Designing a minibinder for a Daejeonella lipocalin-like protein

The target is a lipocalin-like domain-containing protein from Daejeonella, or possibly one domain of it. Its binding site lies mostly on beta strands, with some loops, and mixes aliphatic and aromatic side chains with charged ones.

Target sequence: MKSIIITLFISLTGTLSTFAQCEENAMLNTSKTNLADPSGEPIGVKDERTVLRFSKTAIMLNIDGVDRGELKIVSQSCNWTVPYKEGKSVIKAKLNDWDYTLTIEGKEGRVNLHVVKNESDDSILSMTVDKFEKMN

Starting binder, a helical protein of 63 residues: MKSFKEILEEYFGPPDSLGGLLKYLIFKEEIKKSKLSKEEKEEAYEELKKVMREYFKNLLKKQ

Computed backbone of the complex, before any changes:
């Protein structure tokens, strides 16, 4: 009985390192937005409170207390060795008729959010994340 | 009847970073769909870059 319980705990802890916002409701907050032009040249930093609330199918977006709408998730990948702290999510979502790619990356004790991230496009908006956590 | 300013605010929302990104996406798609030559499209993309920089600079002036 005790050895089965110990084995189950070891197995459970091993699986907790593989996901974050894609598996549960979550929240992400930022307080500054780095602005760039389409070629990636920096323009400046806007003080701007952004809140993203994640569910399995959608992201609710609020900027400076204004609801900007619901981004419907089209597809996503999620690969976190430490949930919410180390790893990466890539989210393709729609707001109205416009497609967005959101990339959340946790690395070296920091979490960053990029919108229209460069594998084929430069990031126009990028933000250091103040809070990224499970919502209860 | 809604004013032109009110129509723009409904379409782009308040003057924030998302509004700038929407502007870029709209104009980029219009250039892509156009019948302009490759050289003319390259010139239009440079103009789009200037428009976006000015929009973002104006956002920063207001803070």
């Amino acid at each position: 009985m005790k050895s089965i319980i110990i084995t189950l705990f070891i197995s459970l802890t091993g699986t907790l390192s593989t996901f974050a916002q894609c598996e549960e409701n979550a929240m992400l907050n930022t307080s500054k937005t780095n602005l760039a032009d389409p070629s990636g040249e920096p323009i400046g930093v806007k003080d701007e409170r952004t809140v993203l609330r994640f569910s399995k199918t959608a992201i609710m977006l609020n900027i400076d207390g204004v609801d900007r709408g619901e981004l419907k998730i089209v597809s996503q990948s999620c690969n976190w060795t430490v949930p919410y702290k180390e790893g990466k999510s890539v989210i393709k979502a729609k707001l109205n008729d416009w497609d967005y790619t959101l990339t959340i990356e946790g690395k070296e004790g920091r979490v960053n959010l990029h919108v229209v991230k460069n594998e084929s496009d430069d990031s126009i908006l990028s933000m250091t994340v103040d809070k990224f956590e499970k919502m209860n | 009847m809604k004013s032109f300013k009110e129509i723009l605010e409904e379409y782009f929302g308040p003057p924030d970073s998302l509004g700038g990104l929407l502007k870029y996406l709209i104009f980029k798609e219009e250039i892509k769909k156009s019948k302009l030559s490759k050289e003319e499209k390259e010139e239009a993309y440079e103009e789009l870059k200037k428009v976006m920089r000015e929009y973002f600079k104006n956002l920063l002036k207001k803070q």

All structures and binding effects here come from computation, and none has been measured. Each mutant is made from, and compared with, the parent sequence, meaning the best design so far. Swaps always refer to the binder, and target residues are identified as such.

Mutant 1. Problem: Does L22R/K28I push predicted affinity up or down? Solution: Neither direction, it seems, so the parent sequence stays. Binder Leu22 rests against target Trp98, whereas arginine brings a positive charge near target Arg68. Ile28 gives up the lysine's salt bridge to target Asp121, and binder Phe12 loses its backbone hydrogen bond to target Arg68. These changes look unfavorable, and the contacts do not explain why they are tolerated.

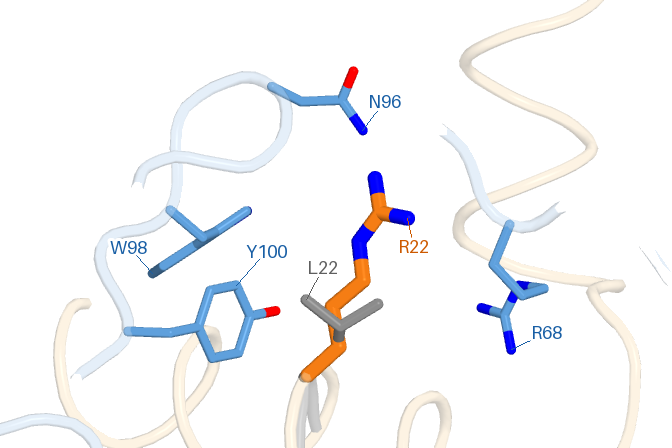
L22R is shown near target Arg68 and Trp98, with the old side chain gray, the new one orange and target residues blue. Here and below, any dashes link polar atoms that lie close in one sampled model; the text counts only contacts that most of the models share.

Mutant 2. Problem: Would F12Q/S17N be a gain or a loss for binding? Solution: A large predicted loss, with no reliable placement of the binder. In the parent sequence, Phe12 bonds to target Arg68 through the backbone, while Ser17 makes backbone and side-chain hydrogen bonds with target Glu48. The larger asparagine may not fit that geometry, though either swap could be responsible.

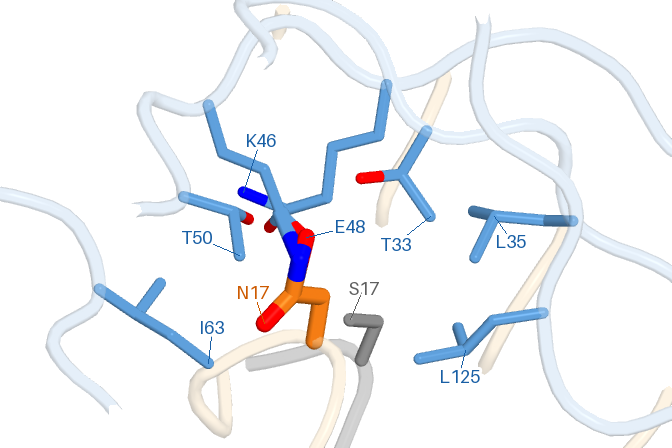
S17N is shown with target Thr33, Glu48 and Leu125.

Mutant 3. Problem: What does F56I do to affinity for the target? Solution: It reduces it, in the model. Phe56, on the binder's third helix, lies against target Leu35, Ile43 and Ile124. Isoleucine keeps the first two but misses Ile124, suggesting that the ring's reach matters. New contacts from binder Tyr24 and Lys28 to target Asp122 apparently do not compensate.

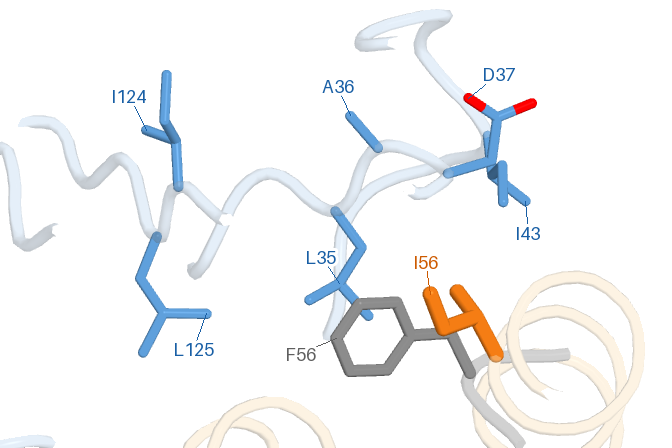
F56I is shown with target Leu35, Ile43 and Ile124.

Mutant 4. Problem: How does D16M/F56V change predicted affinity? Solution: It lowers it sharply, and the binding pose becomes uncertain. Asp16, in a binder loop, touches target Ile63 and forms a salt bridge with target Arg68. Methionine cannot supply that charge, and valine offers much less nonpolar surface than binder Phe56. Both swaps may contribute.

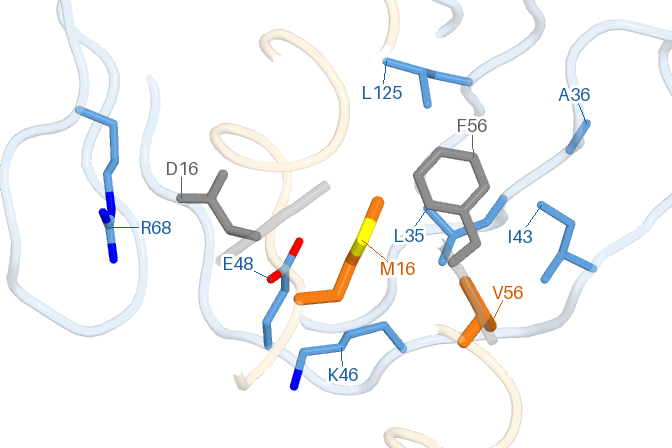
D16M/F56V is shown with target Leu35, Ile43 and Arg68.

Mutant 5. Problem: In your opinion, does P14W push affinity up or down? Solution: Far down, by prediction. Both side chains contact target Arg68 from the binder's loop. With tryptophan, however, binder Phe12 loses its hydrogen bond to that arginine, and binder Leu18 and Leu21 leave target Tyr100. Proline's rigid ring may hold the loop in a shape that seats its neighbors.

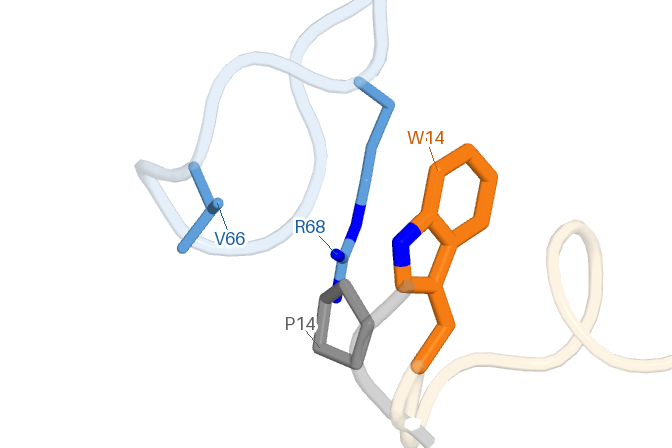
P14W is shown with target Val66 and Arg68.

Mutant 6. Problem: Would R53K be a gain or a loss for binding? Solution: A predicted loss. Arg53, on the binder's third helix, leans on target Ile43 and forms a salt bridge with target Asp37. Lysine keeps only the Ile43 contact, and binder Lys49 also parts from the aspartate. The charge is unchanged, so arginine's broad, flat tip may be what suits this spot.

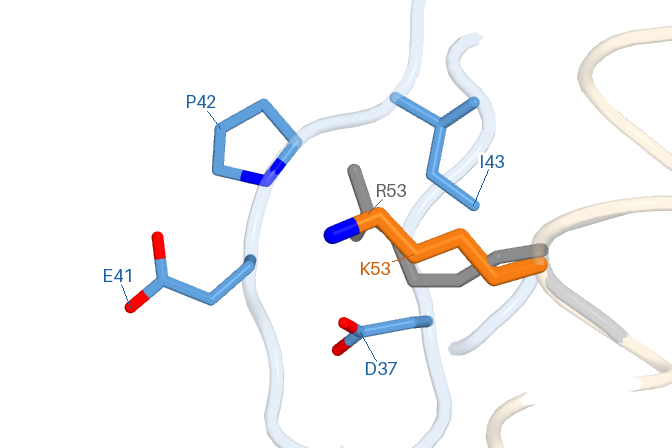
R53K is shown with target Asp37 and Ile43.

Mutant 7. Problem: What does L21E do to affinity? Solution: It is predicted to reduce it. Leu21, on the binder's second helix, nestles among target Tyr100, Ile124 and Leu125, while glutamate touches only Ile124. Placing a charge in this largely nonpolar patch is probably costly, because it must shed water without gaining an oppositely charged partner.

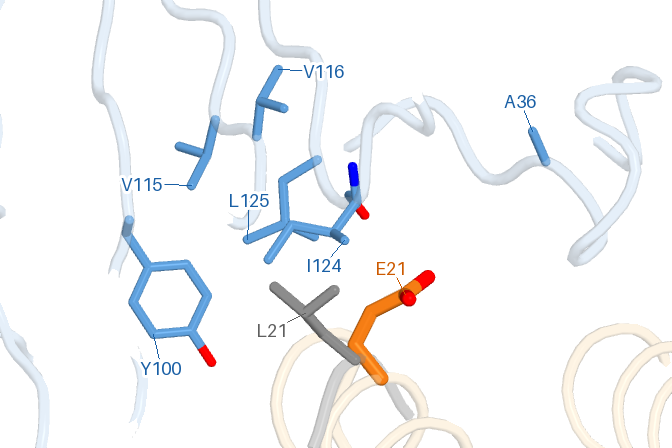
L21E is shown with target Tyr100, Ile124 and Leu125.

Mutant 8. Problem: How does L21F/L59F change modelled affinity? Solution: It lowers it greatly. Binder Phe21 keeps the leucine's partners and adds target Val116, and Phe59 still meets target Lys46. Yet binder Ser17, Leu18 and Leu22 each lose a contact. The bulkier ring at position 21 may displace the second helix, although the two swaps are not separated.

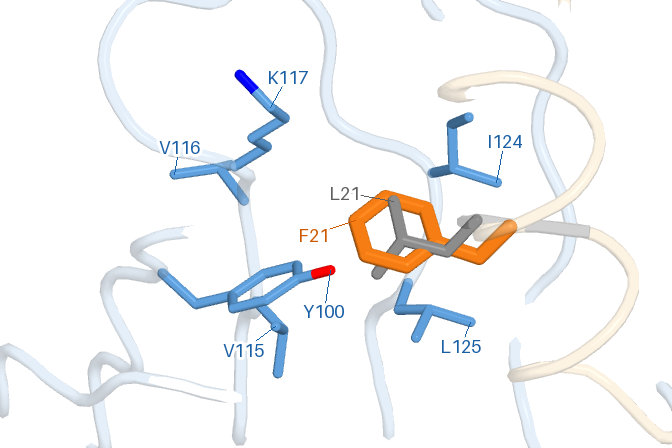
L21F is shown with target Tyr100, Val116, Ile124 and Leu125.

Mutant 9. Problem: Does L18M/L60W push predicted affinity up or down? Solution: Steeply down, leaving no dependable pose. Binder Leu18 sits among target Ile63, Arg68 and Tyr100, and binder Leu60 fits against target Leu35 and the strand from Ile43 to Lys46. Tryptophan may be too large for that close fit, but methionine could share the blame.

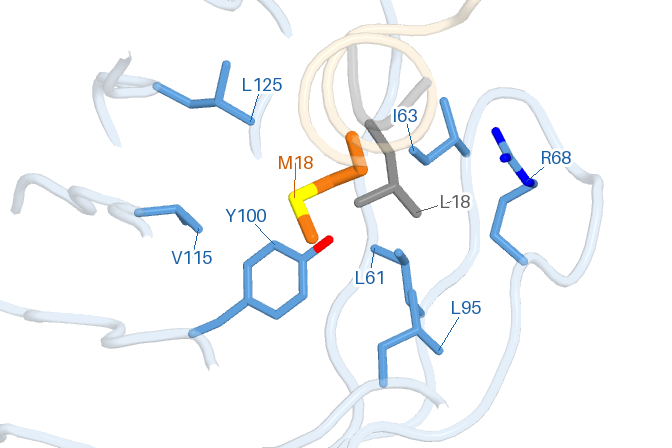
L18M is shown with target Ile63, Arg68 and Tyr100.

Mutant 10. Problem: Would E29D/R53K be a gain or a loss for binding? Solution: A computed loss. The shorter Asp29 lacks the glutamate's contact with target Trp98, and binder Leu25 also leaves that ring. Lys53 keeps the salt bridge to target Asp37 this time, so a broken bridge cannot explain both R53K mutants. In both, however, binder Lys49 loses touch with that aspartate.

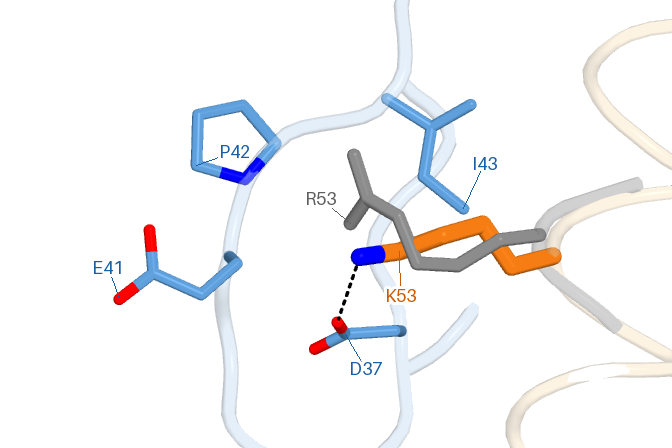
R53K is shown with target Asp37, Glu41 and Ile43.

Mutant 11. Problem: What does L21P do to predicted affinity? Solution: It leaves it about the same, and the parent sequence stays. Like glutamate here, proline retains only target Ile124, which suggests that glutamate's charge matters more than its missing contacts. Proline often disrupts helices, but may be tolerated this near the start of one. Binder Leu18 also picks up target Leu125, perhaps compensating.

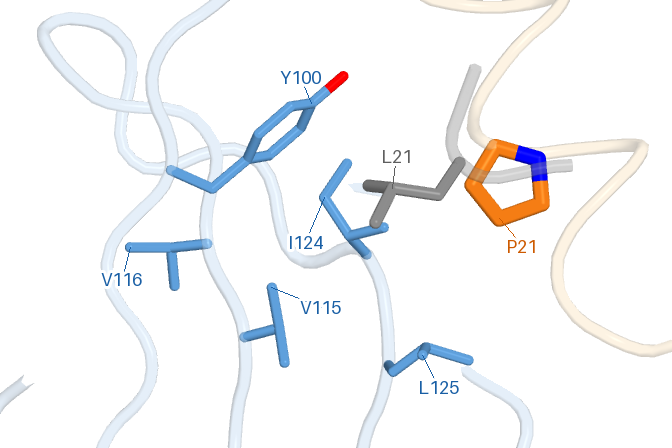
L21P is shown with target Tyr100, Ile124 and Leu125.

Mutant 12. Problem: How does Y24R/L60I change affinity? Solution: It is expected to lower it greatly, and the model cannot place the binder with confidence. Binder Tyr24 covers target Pro38 and Ile124, nonpolar partners that may suit arginine poorly. Isoleucine branches closer to the backbone than binder Leu60 and may sit awkwardly against the target strand. Neither effect is isolated.

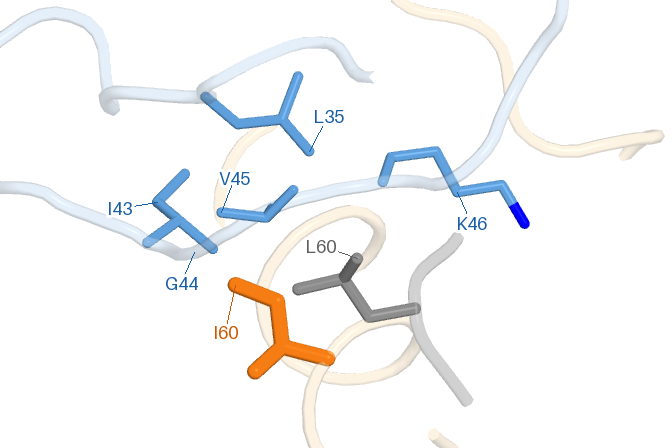
L60I is shown with target Leu35 and Ile43 through Lys46.

Mutant 13. Problem: Would you say L18N pushes affinity up or down? Solution: Far down, in the prediction, with no trustworthy pose to inspect. Binder Leu18 spans target Ile63, Arg68 and Tyr100. Asparagine plausibly sacrifices that packing while holding its amide too close to the backbone to find a hydrogen-bond partner.

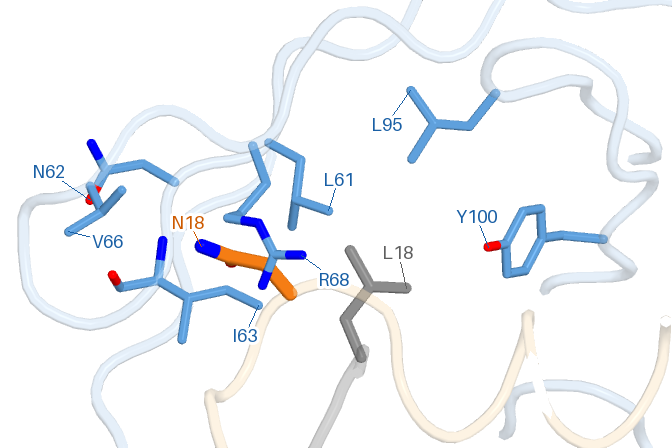
L18N is laid onto the parent sequence's pose, with target Ile63, Arg68 and Tyr100.

Mutant 14. Problem: Would F56L be a gain or a loss for binding? Solution: A predicted loss. Of target Leu35, Ile43 and Ile124, leucine reaches only Ile43, and binder Leu21 and Tyr24 also lose target Ile124. Together with F56I, this suggests that being hydrophobic is not enough here, and that the patch favors a broad ring.

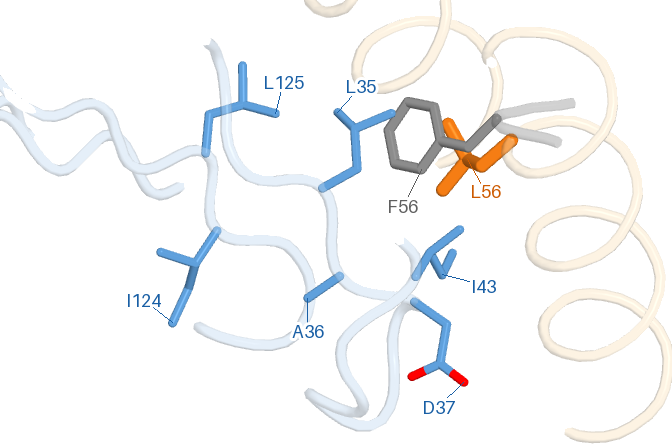
F56L is shown with target Leu35, Ile43 and Ile124.

Mutant 15. Problem: What does G19S/L25F do to affinity? Solution: It is predicted to raise it, and this mutant becomes the parent sequence. Binder Phe25 keeps the leucine's contacts with target Trp98 and Tyr100 and extends to target Val116 and Lys117. Ser19, like the glycine before it, only grazes target Arg68. Wider aromatic packing is a plausible reason, but neither swap is tested alone.

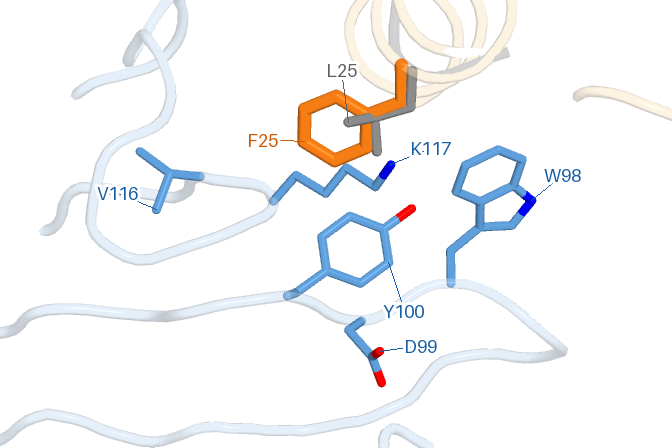
L25F is shown with target Trp98, Tyr100, Val116 and Lys117.

Mutant 16. Problem: How does L60F change computed affinity? Solution: It lowers it sharply, and no convincing pose emerges. In the current parent sequence, Leu60 lies against target Leu35, Ile43, Gly44 and Lys46. This single swap shows that the position is sensitive in itself. With the tryptophan and isoleucine mutants, it suggests a preference for leucine's particular shape.

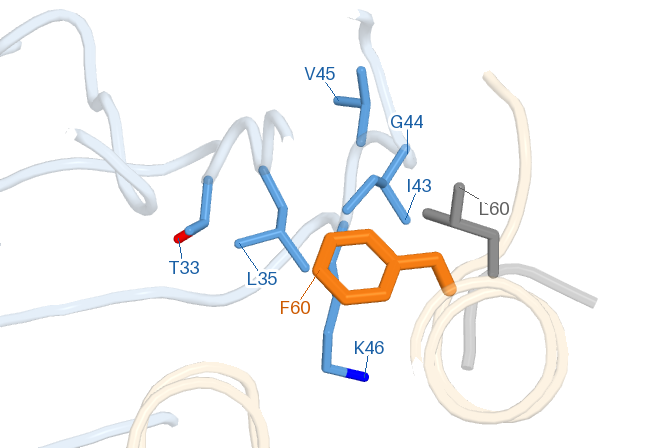
L60F is shown with target Leu35, Ile43, Gly44 and Lys46.

Mutant 17. Problem: Does L22I push predicted affinity up or down? Solution: Neither direction, it seems, and the swap is not kept. Isoleucine gives up the leucine's contact with target Trp98 and only brushes target Arg68 and Tyr100. Since the mutant carrying L22R is also neutral, that contact appears dispensable.

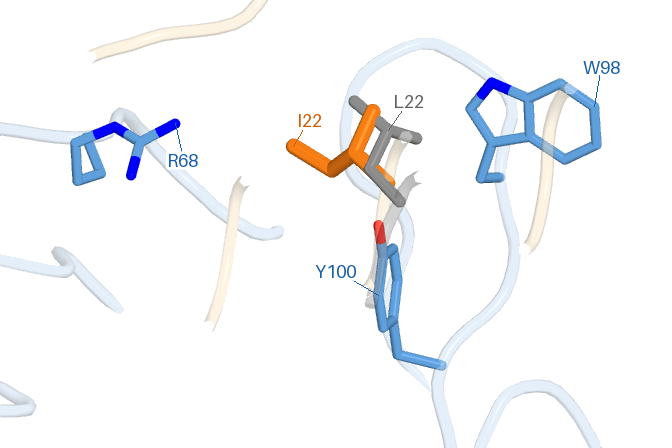
L22I is shown with target Arg68, Trp98 and Tyr100.

Mutant 18. Problem: Would S17V/K28N be a gain or a loss for binding? Solution: A large predicted loss, with the binder's position unresolved. Valine lacks the hydroxyl that binder Ser17 offers target Glu48, and asparagine cannot replace the salt bridge from binder Lys28 to target Asp121. Mutant 1 loses that bridge at no evident cost, so suspicion falls on position 17, without proof.

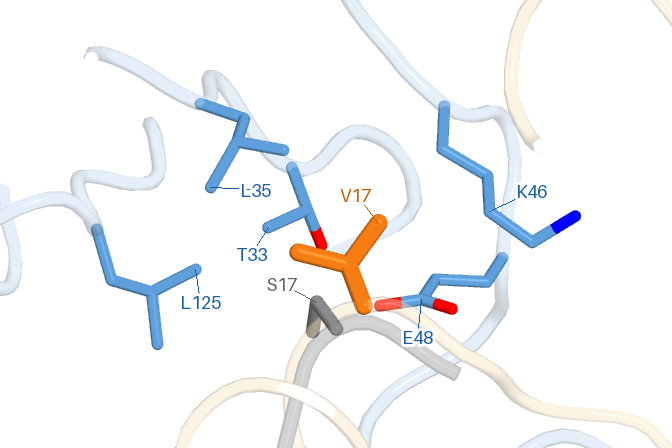
S17V is shown with target Thr33, Glu48 and Leu125.

Mutant 19. Problem: What does L18Q do to affinity? Solution: It raises it, in the model, and the swap joins the parent sequence. Binder Gln18 still lies against target Arg68 and Tyr100, trades target Ile63 for Leu61, and adds a hydrogen bond to that tyrosine. Binder Glu29 also regains contact with target Trp98. Glutamine is one methylene longer than asparagine, which may let its amide reach a partner that L18N cannot.

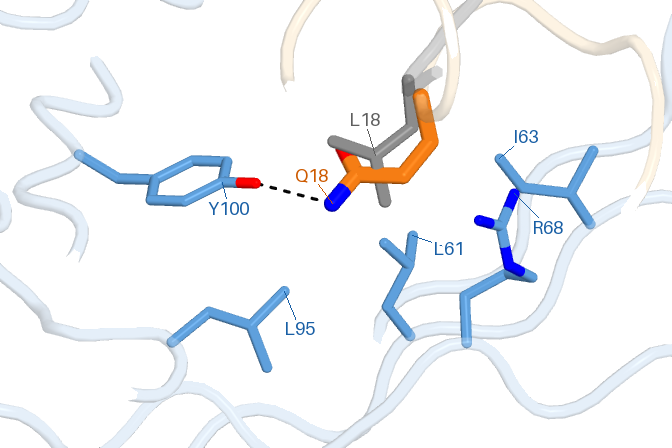
L18Q is shown with target Leu61, Arg68 and Tyr100.

The best design overall carries L18Q/G19S/L25F: MKSFKEILEEYFGPPDSQSGLLKYFIFKEEIKKSKLSKEEKEEAYEELKKVMREYFKNLLKKQ

It is predicted to bind better than the starting binder, and its interface is modelled with confidence. In this complex, binder Ser19 also forms a hydrogen bond with target Arg68.

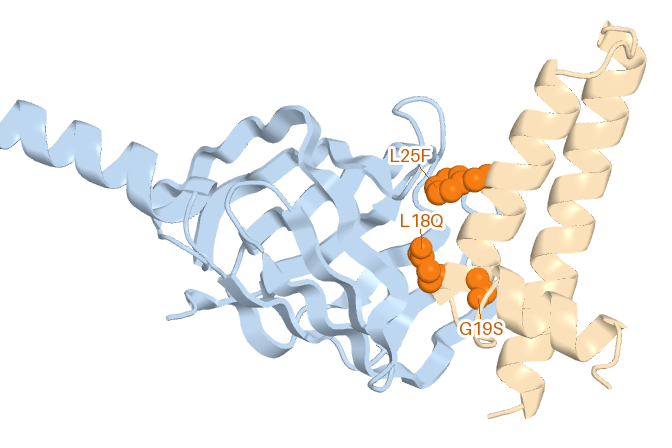
The final complex is shown with the target pale blue, the binder pale orange and the side chains of L18Q/G19S/L25F as orange spheres.

The predictions favor a binder that pairs well-placed polar groups with closely fitted nonpolar ones. Around the start of the binder's second helix, they favor proline at 14 and probably aspartate at 16 beside target Arg68, along with a small hydroxyl at 17 for target Glu48. Glutamine at 18 reaches target Tyr100. Further along, they favor a compact, uncharged side chain at 21, and phenylalanine at 25 against target Trp98 and Tyr100, accompanied by serine at 19. On the third helix, binder Arg53 suits target Asp37, binder Phe56 spans target Leu35, Ile43 and Ile124, and binder Leu60 fits the target strand around Gly44.

Binder positions 22 and 28 appear more forgiving. The predictions argue against tryptophan at 14, asparagine at 18, a negative charge at 21, lysine at 53, smaller aliphatic side chains at 56 and aromatic bulk at 60. At the sensitive positions, length and shape seem to matter as much as chemical class.